Mutating a minibinder against a bacterial YHS domain protein

The target was a bacterial YHS domain protein with this sequence: MSVSLSRRQILLGAAALSVLPNVALAKDAIFTARRGRLPVGDHFAIRGYDPVAYFDGAAMAGDDAITAEWNGVLWSFSSEANRARFIAEPEAFAPQYGGYCAWAVAQGYTAPIDPEAWRVVDNRLYLNANRSVQQRWEADIPGFIARANENWPGVLN

The starting minibinder had this sequence: DHEEFAREVSEEDLQFLKKYLLELAQENGIDIAKVVDKMTTKEVLEHFRLYFGPTNEEIREIIAEA

A model of the two together, with the target as the first chain:
Amino acid sequence: MSVSLSRRQILLGAAALSVLPNVALAKDAIFTARRGRLPVGDHFAIRGYDPVAYFDGAAMAGDDAITAEWNGVLWSFSSEANRARFIAEPEAFAPQYGGYCAWAVAQGYTAPIDPEAWRVVDNRLYLNANRSVQQRWEADIPGFIARANENWPGVLN
Amino acid sequence: DHEEFAREVSEEDLQFLKKYLLELAQENGIDIAKVVDKMTTKEVLEHFRLYFGPTNEEIREIIAEA
Repeated sequence: MSVSLSRRQILLGAAALSVLPNVALAKDAIFTARRGRLPVGDHFAIRGYDPVAYFDGAAMAGDDAITAEWNGVLWSFSSEANRARFIAEPEAFAPQYGGYCAWAVAQGYTAPIDPEAWRVVDNRLYLNANRSVQQRWEADIPGFIARANENWPGVLN
Repeated sequence: DHEEFAREVSEEDLQFLKKYLLELAQENGIDIAKVVDKMTTKEVLEHFRLYFGPTNEEIREIIAEA
């Protein structure tokens, strides 16, 4: 985040983009990423965290050996029991808004998440970009959920 | 005071901050391209603070380097 650009460099970059054809592609319905910051390994929903463990009150990284494919993406679990629970009822455990940042969807855009910035509300899992965004979201949970519901899934286009 | 600092940001500085925020957001997978032009000064500053962590003083320094 220490990258600094002059105003002239930013303006020239924006002008260059304006001459290219605008090809709009829909975003993936489920956010996936590798577990760590290294550009290796498989992409997982929730950056490889167990979606079921949140409903037991914990953010837990999954095990690479305990996985399932659902909705075209990989999911990882901290136990075989949690994998079985997910497979039996995946929509009960899958995060809302495809696992994108709930606060961002309420604002009309998509953003990645931190698996540690989470909350279960009315038996639904919500994820946010980081702890600061989580705190902002928690200031008006019903309002941000209502706004995000209006924008989802349209923000993907 | 966040509201007071928002009043310190000129229209020219706001346009610079929007472009800088968009660049940082794109680098981090945060897709604000469709909404950034419509953001108010307060929204732009909030986005910097929530995602990138700068204080008002740091934002002031970013503006000064432009």

All structures and outcomes below are computed predictions, not laboratory measurements.

Step 1 mutated binder His47 to Gly and Phe52 to Ile, both in the third helix. His47 had packed against target Trp103 and Tyr109 and hydrogen-bonded to the latter, while Phe52 only grazed target Met1. The variant ranked far lower than the starting baseline and was dropped. It had no reliable pose. Glycine removes the ring and tends to destabilize helices, a plausible cause, although neither mutation was tested alone.

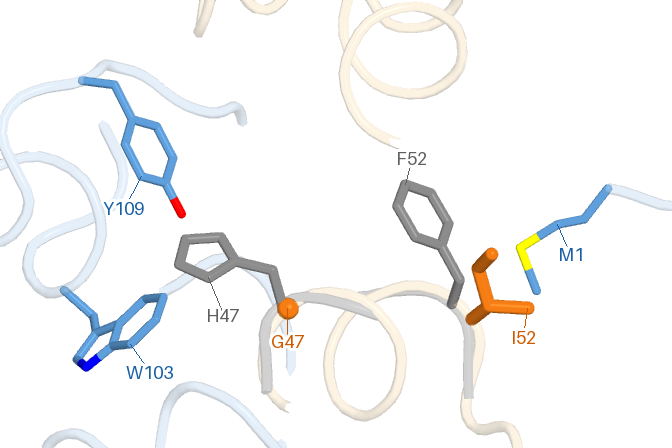
His47 to Gly and Phe52 to Ile, overlaid on the earlier pose near target Met1, Trp103 and Tyr109, with old side chains gray, new ones orange and target residues blue. Each close-up shows one of several predicted models, with close polar atoms joined by dashes; some don't hold up in repeat predictions, and the text doesn't count them.

Step 2 changed binder Asp13, a second-helix residue with no steady target contact, to Trp. Predicted binding was greatly reduced, and the mutation was discarded. The complex could not be modelled with confidence, a result the contacts did not explain.

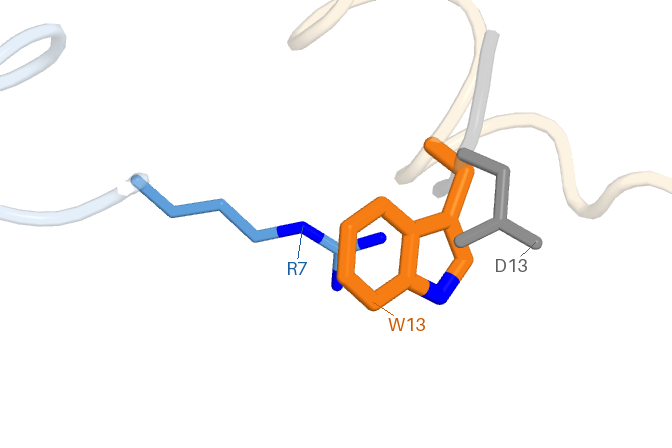
Asp13 to Trp, overlaid on the earlier pose near target Arg7.

Step 3 combined binder Glu46 to Met with Gly53 to Ile. Glu46, in the third helix, had formed a salt bridge with target Arg136, and Gly53, in the following loop, had brushed target Met1. The pair underperformed badly in silico and was rejected. No dependable pose emerged. Losing the charge pair could be responsible, as could putting a branched side chain where the backbone may need glycine's flexibility.

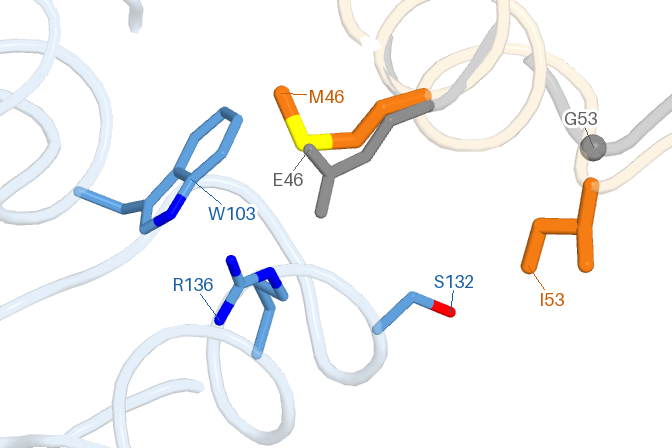
Glu46 to Met and Gly53 to Ile, overlaid on the earlier pose near target Trp103, Ser132 and Arg136.

Step 4 mutated binder Lys19 to Ile in the second helix, where the lysine had made no lasting target contact. This variant was a better predicted binder and became the baseline. Ile19 packed against target Ile10, in a hydrophobic stretch near the target's N-terminus that probably suits a nonpolar side chain better than a charged one.

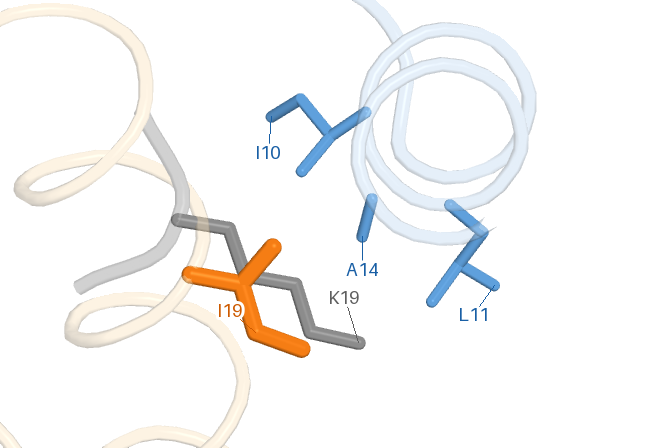
Lys19 to Ile, near target Ile10, Leu11 and Ala14.

Step 5 changed binder Tyr20 to Leu and Ile30 to Val. Tyr20, in the second helix, had rested against target Val3 and Ile10, and the loop residue Ile30 against target Tyr109 and Ala111. The combination was predicted to be strongly deleterious and was not kept. Val30 retained both partners, Leu20 kept only Ile10, and binder Asp13 gained a salt bridge with target Arg7. Shrinking both side chains may have loosened the packing, but their effects could not be separated.

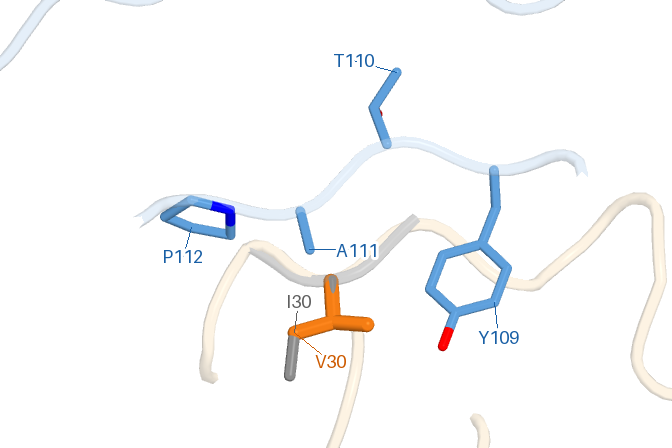
Ile30 to Val, near target Tyr109, Thr110, Ala111 and Pro112.

Step 6 mutated binder Pro54, a loop residue with no steady target contact, to Phe. The variant ranked far below the baseline and was set aside. Its placement on the target was uncertain, and no lost contact at this position accounted for that.

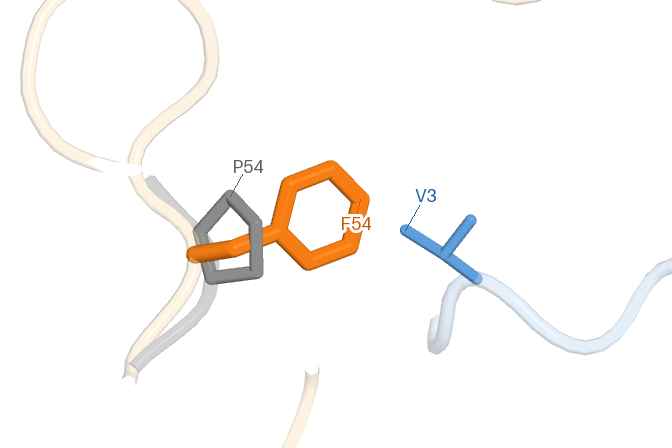
Pro54 to Phe, overlaid on the earlier pose near target Val3.

Step 7 changed binder Asp31 to Leu. This loop aspartate had packed against target Lys27 and formed a salt bridge with it, while its backbone hydrogen-bonded to the backbone of target Thr110. The mutant was a much poorer predicted binder, so Asp31 stayed. No convincing pose was found. Leucine cannot pair with a positive charge, and losing that pairing may also have unsettled the backbone contact.

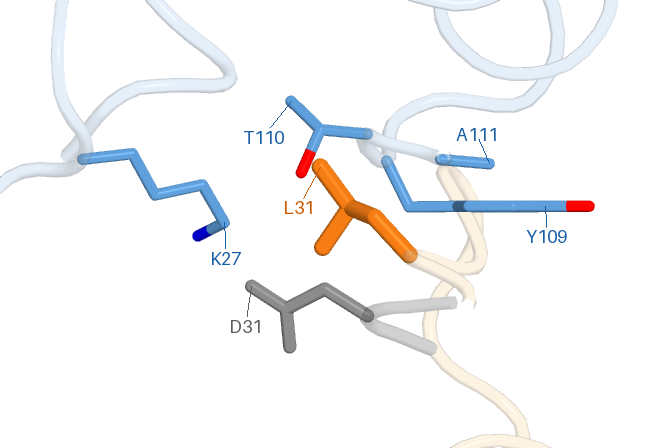
Asp31 to Leu, overlaid on the earlier pose near target Lys27, Tyr109, Thr110 and Ala111.

Step 8 mutated binder Glu23 to Val in the second helix, where the glutamate had only skimmed target Leu17. Predicted binding improved, and Val23 joined Ile19 in the baseline. The valine made only light contact with target Leu5 and Ile10, so the gain may have come more from removing a charge beside a hydrophobic surface than from new packing.

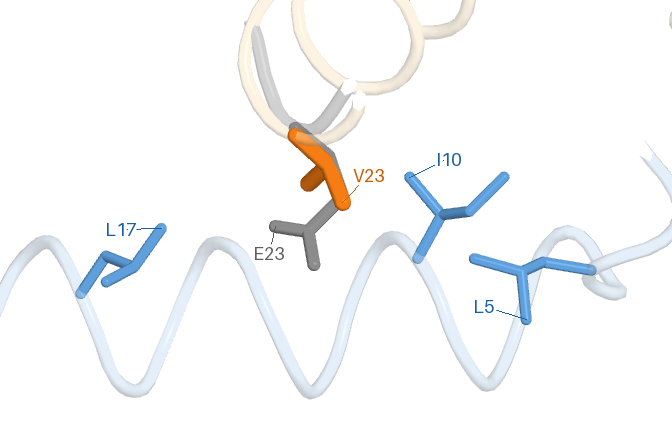
Glu23 to Val, near target Leu5, Ile10 and Leu17.

Step 9 paired binder Leu50 to Phe with Ala66 to Pro. Leu50, in the third helix, had packed against target Trp103, Ser132 and Arg136 and made a backbone hydrogen bond to target Asn130. The C-terminal Ala66 had leaned on target Arg7. The variant underperformed in silico and was dropped. Phe50 lost Trp103, its backbone bond moved to Ser132, and Pro66 only grazed Arg7. Binder Asp31 lost its links to target Lys27 and Thr110, despite gains elsewhere such as a salt bridge from binder Glu43 to target Arg147. The larger ring may have shifted the binder, though the proline could have contributed.

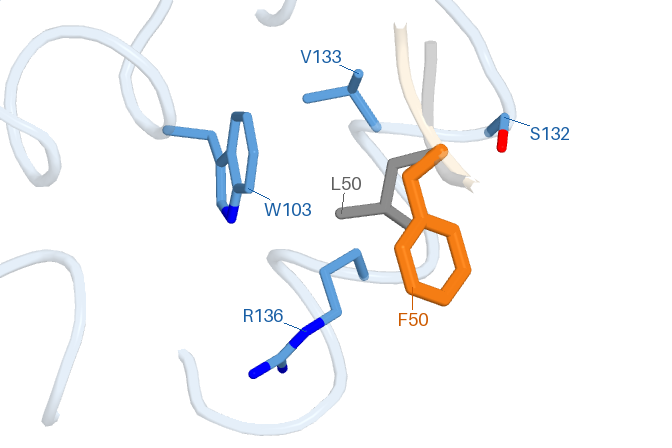
Leu50 to Phe, near target Trp103, Ser132, Val133 and Arg136.

Step 10 changed binder Lys34 to Thr in the loop, where the lysine had hydrogen-bonded to the backbone of target Val155. The mutation was predicted to be neutral, and the baseline stood. Thr34 made no steady contact, while binder Tyr20 gained a hydrogen bond to the backbone of target Ser4. The lysine's bond was apparently dispensable or easily offset.

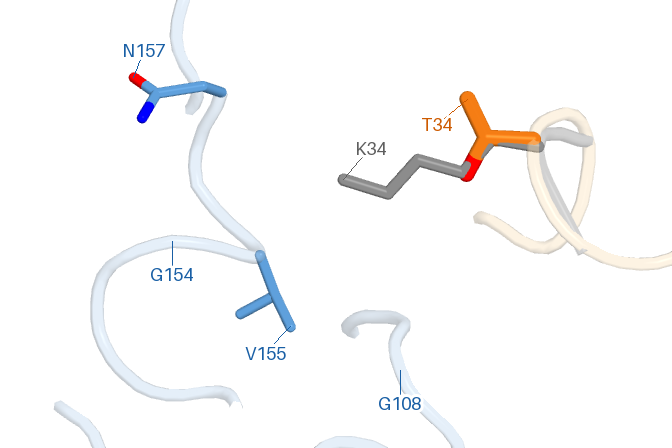
Lys34 to Thr, near target Gly108, Gly154, Val155 and Asn157.

Step 11 mutated binder Ile32, a loop residue lying against target Tyr109, to Val. Predicted binding was essentially unchanged, so Ile32 remained. Valine still reached Tyr109, binder Val35 picked up target Gly108, and binder Tyr20 bonded to the backbone of target Val3. A slightly smaller branched side chain seemed sufficient here.

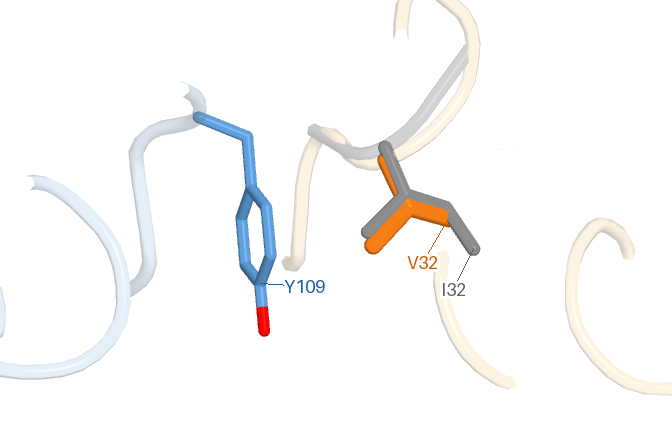
Ile32 to Val, beside target Tyr109.

Step 12 combined binder Tyr51 to Phe with Pro54 to Phe. Tyr51, in the third helix, had packed among target Trp103, Tyr109, Ala129 and Val133 and hydrogen-bonded to Tyr109. Pro54 had no steady partner. The pair outperformed the baseline in silico, and both mutations were carried forward. Phe51 gave up the hydrogen bond but kept the packing and added target Ala111, suggesting that this largely nonpolar pocket did not need a hydroxyl. Phe54 found no steady contact, and binder Lys34 lost its bond to target Val155. Pro54 to Phe had ranked far lower on an earlier baseline, which makes Phe51 the more tempting explanation, but Phe51 was never tested alone.

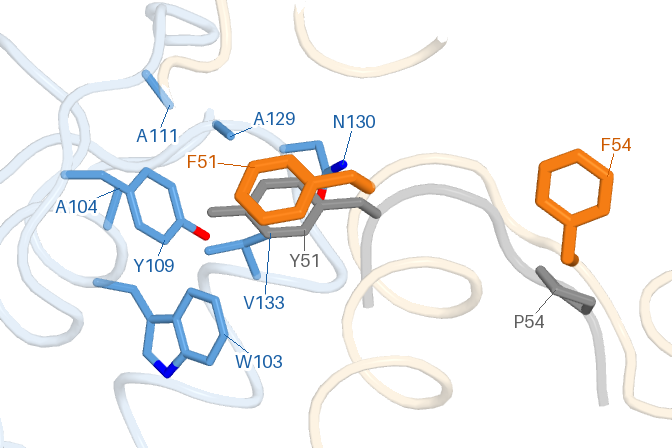
Tyr51 to Phe and Pro54 to Phe, with target Trp103, Ala104, Tyr109, Ala111, Ala129, Asn130 and Val133.

Step 13 changed binder Phe16 to Val in the second helix, where the ring had packed against target Leu11. The variant ranked about level with the baseline and was not adopted. Val16 had no steady contact, implying that the packing on Leu11 contributed little.

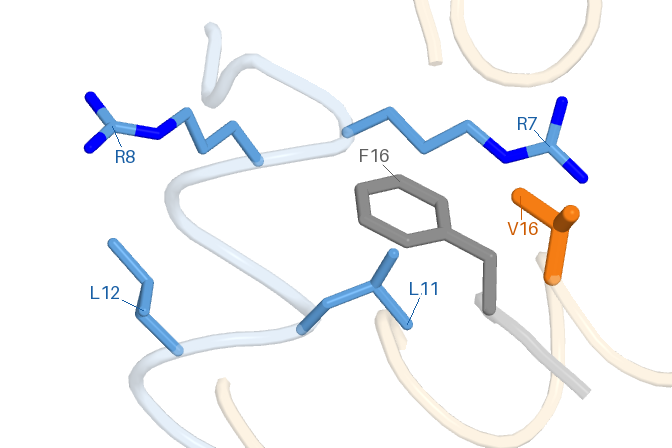
Phe16 to Val, near target Arg7, Arg8, Leu11 and Leu12.

Step 14 mutated binder Leu22 to Met and Ile30 to Leu. Leu22, in the second helix, had no regular target partner, while Ile30 had packed against target Tyr109 and Ala111. Together they were predicted to be neutral, and neither was kept. Leu30 held the same partners, Met22 reached target Leu17, and binder Phe54 met target Ser2 and Ser4. However, binder Asp31 lost its salt bridge to target Lys27, and binder Phe51 lost target Tyr109. Gains and losses may have cancelled.

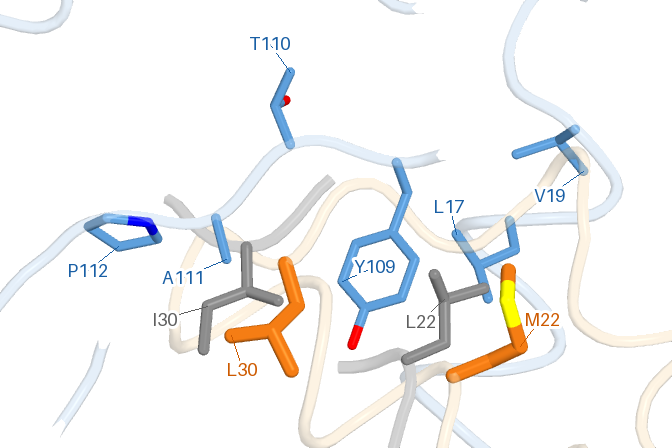
Ile30 to Leu and Leu22 to Met, with target Leu17, Val19, Tyr109, Thr110, Ala111 and Pro112.

Step 15 changed binder Glu65, a fourth-helix residue in marginal contact with target Arg7, to Ala. The ranking hardly moved, and Glu65 stayed. Ala65 made no steady contact, and binder Lys34 regained its bond to the backbone of target Val155. The glutamate was probably too peripheral to matter.

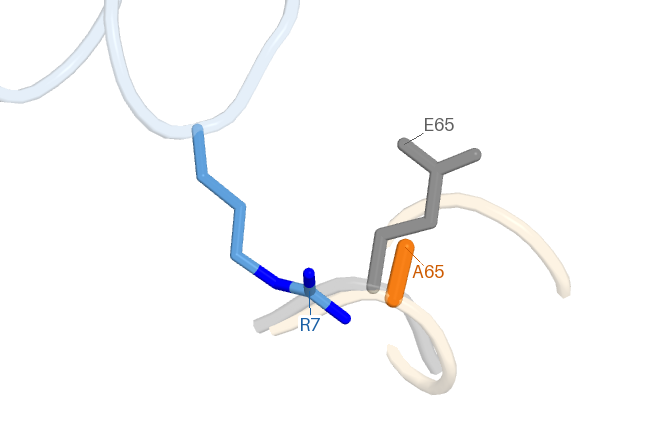
Glu65 to Ala near target Arg7, with the old binder overlaid on the new pose.

Step 16 mutated binder Phe51 to Gln, in the pocket where the ring had touched target Trp103, Tyr109, Ala111, Ala129 and Val133. Predicted binding was sharply reduced, and Phe51 was retained. The variant had no trustworthy pose. Both tyrosine and phenylalanine had fitted here, so the pocket likely needs an aromatic surface that a flexible, polar amide cannot supply.

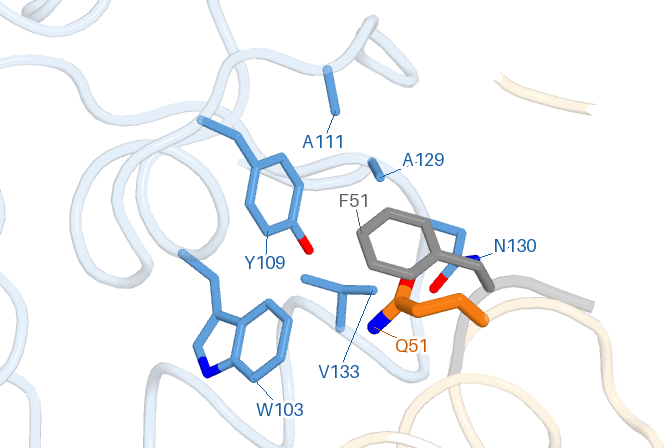
Phe51 to Gln, overlaid on the earlier pose among target Trp103, Tyr109, Ala111, Ala129, Asn130 and Val133.

Step 17 changed binder His2 to Phe in the first helix and Glu12 to Asp in the second. Neither original residue had a steady target contact. The variant performed much like the baseline in silico and was not kept. Both new residues also stayed clear of the target, which probably explains the result, although binder Leu24 gained packing on target Val3.

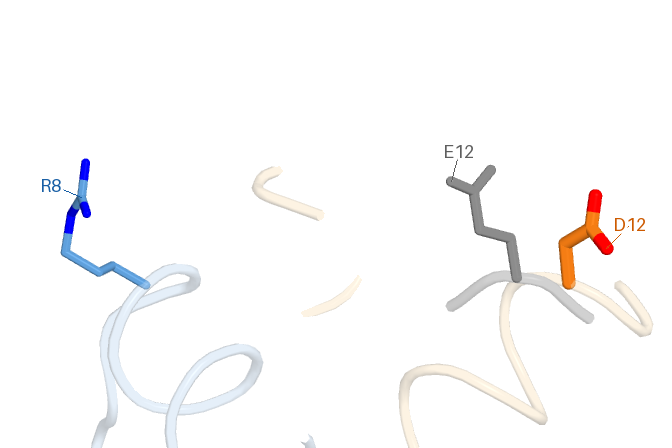
Glu12 to Asp, near target Arg8.

Step 18 mutated binder Glu12 to Arg and Glu65 to Arg. Glu12 had no lasting contact, and Glu65 had grazed target Arg7. Predicted binding stayed about the same, as did the baseline. Arg12 found no partner, and Arg65 only brushed target Ser4 and Arg7. Binder Ile19 gained target Gly13 and Leu17, and binder Tyr20 bonded to the backbone of target Val3. Tolerating these reversals suggested that neither charge was important.

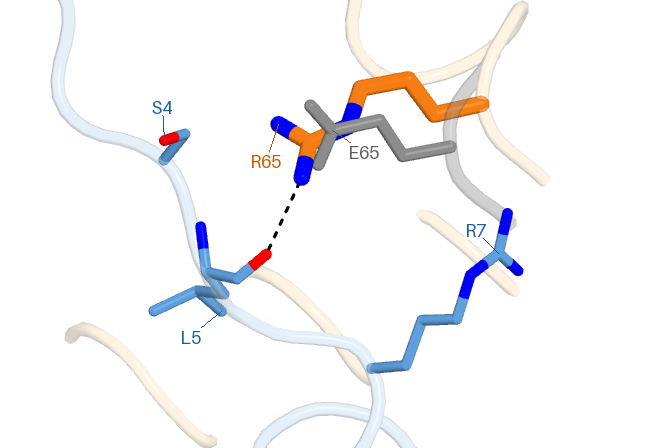
Glu65 to Arg, near target Ser4, Leu5 and Arg7.

Step 19 changed binder Glu12, still without a steady target partner, to Gln. This was predicted to be neutral and was not adopted. Gln12 made no steady contact either, consistent with an exposed position that accepts acidic, basic and uncharged polar side chains.

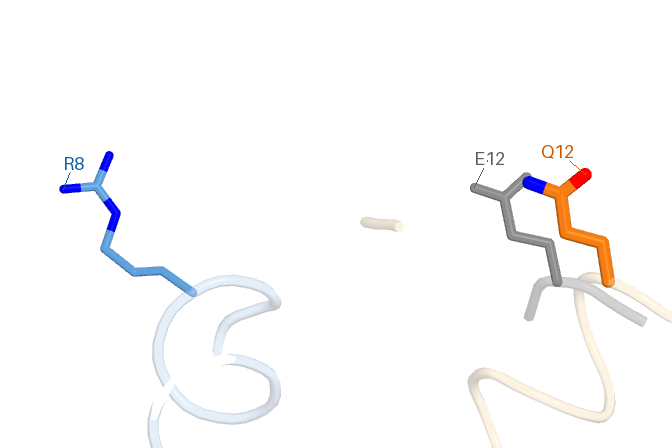
Glu12 to Gln, near target Arg8.

The best design overall came from step 12 and carried Lys19 to Ile, Glu23 to Val, Tyr51 to Phe and Pro54 to Phe. It ranked far higher than the starting design, and its interface was predicted with confidence.

Its sequence was: DHEEFAREVSEEDLQFLKIYLLVLAQENGIDIAKVVDKMTTKEVLEHFRLFFGFTNEEIREIIAEA

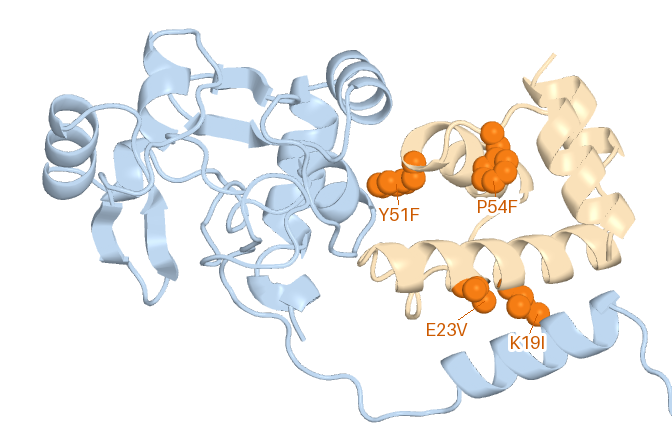
The whole final complex, with the target pale blue, the binder pale orange and the side chains that differ from the start as orange spheres.

The predictions favor a binder that grips the patch around target Trp103 and Tyr109 with its third helix and the loop at positions 30 to 35. Binder position 51 needs an aromatic ring, Phe in the best design, for the pocket completed by target Ala111, Ala129 and Val133. Beside it, binder His47 packs on both target rings and hydrogen-bonds to Tyr109, and binder Leu50 fits against target Trp103, Ser132 and Arg136. Aliphatic side chains at binder positions 30, 32 and 35 cover Tyr109, with Leu tolerated at 30 and Val at 32. Acidic residues pair with the flanking positive charges, binder Asp31 with target Lys27 and binder Glu46 with target Arg136. The evidence for His47, Leu50 and Glu46 is less direct, because each was only mutated alongside another residue.

The predictions also favor nonpolar over charged side chains at binder positions 19 and 23, near the target's hydrophobic N-terminal stretch, although neither held a steady contact in the final model. Binder positions 12, 16, 34 and 65 appear permissive. They argue against Gln at binder position 51, Leu at 31 and Trp at 13, and for caution in stripping the ring from 47, removing the charge at 46, enlarging 50 or shrinking 20 and 30 together.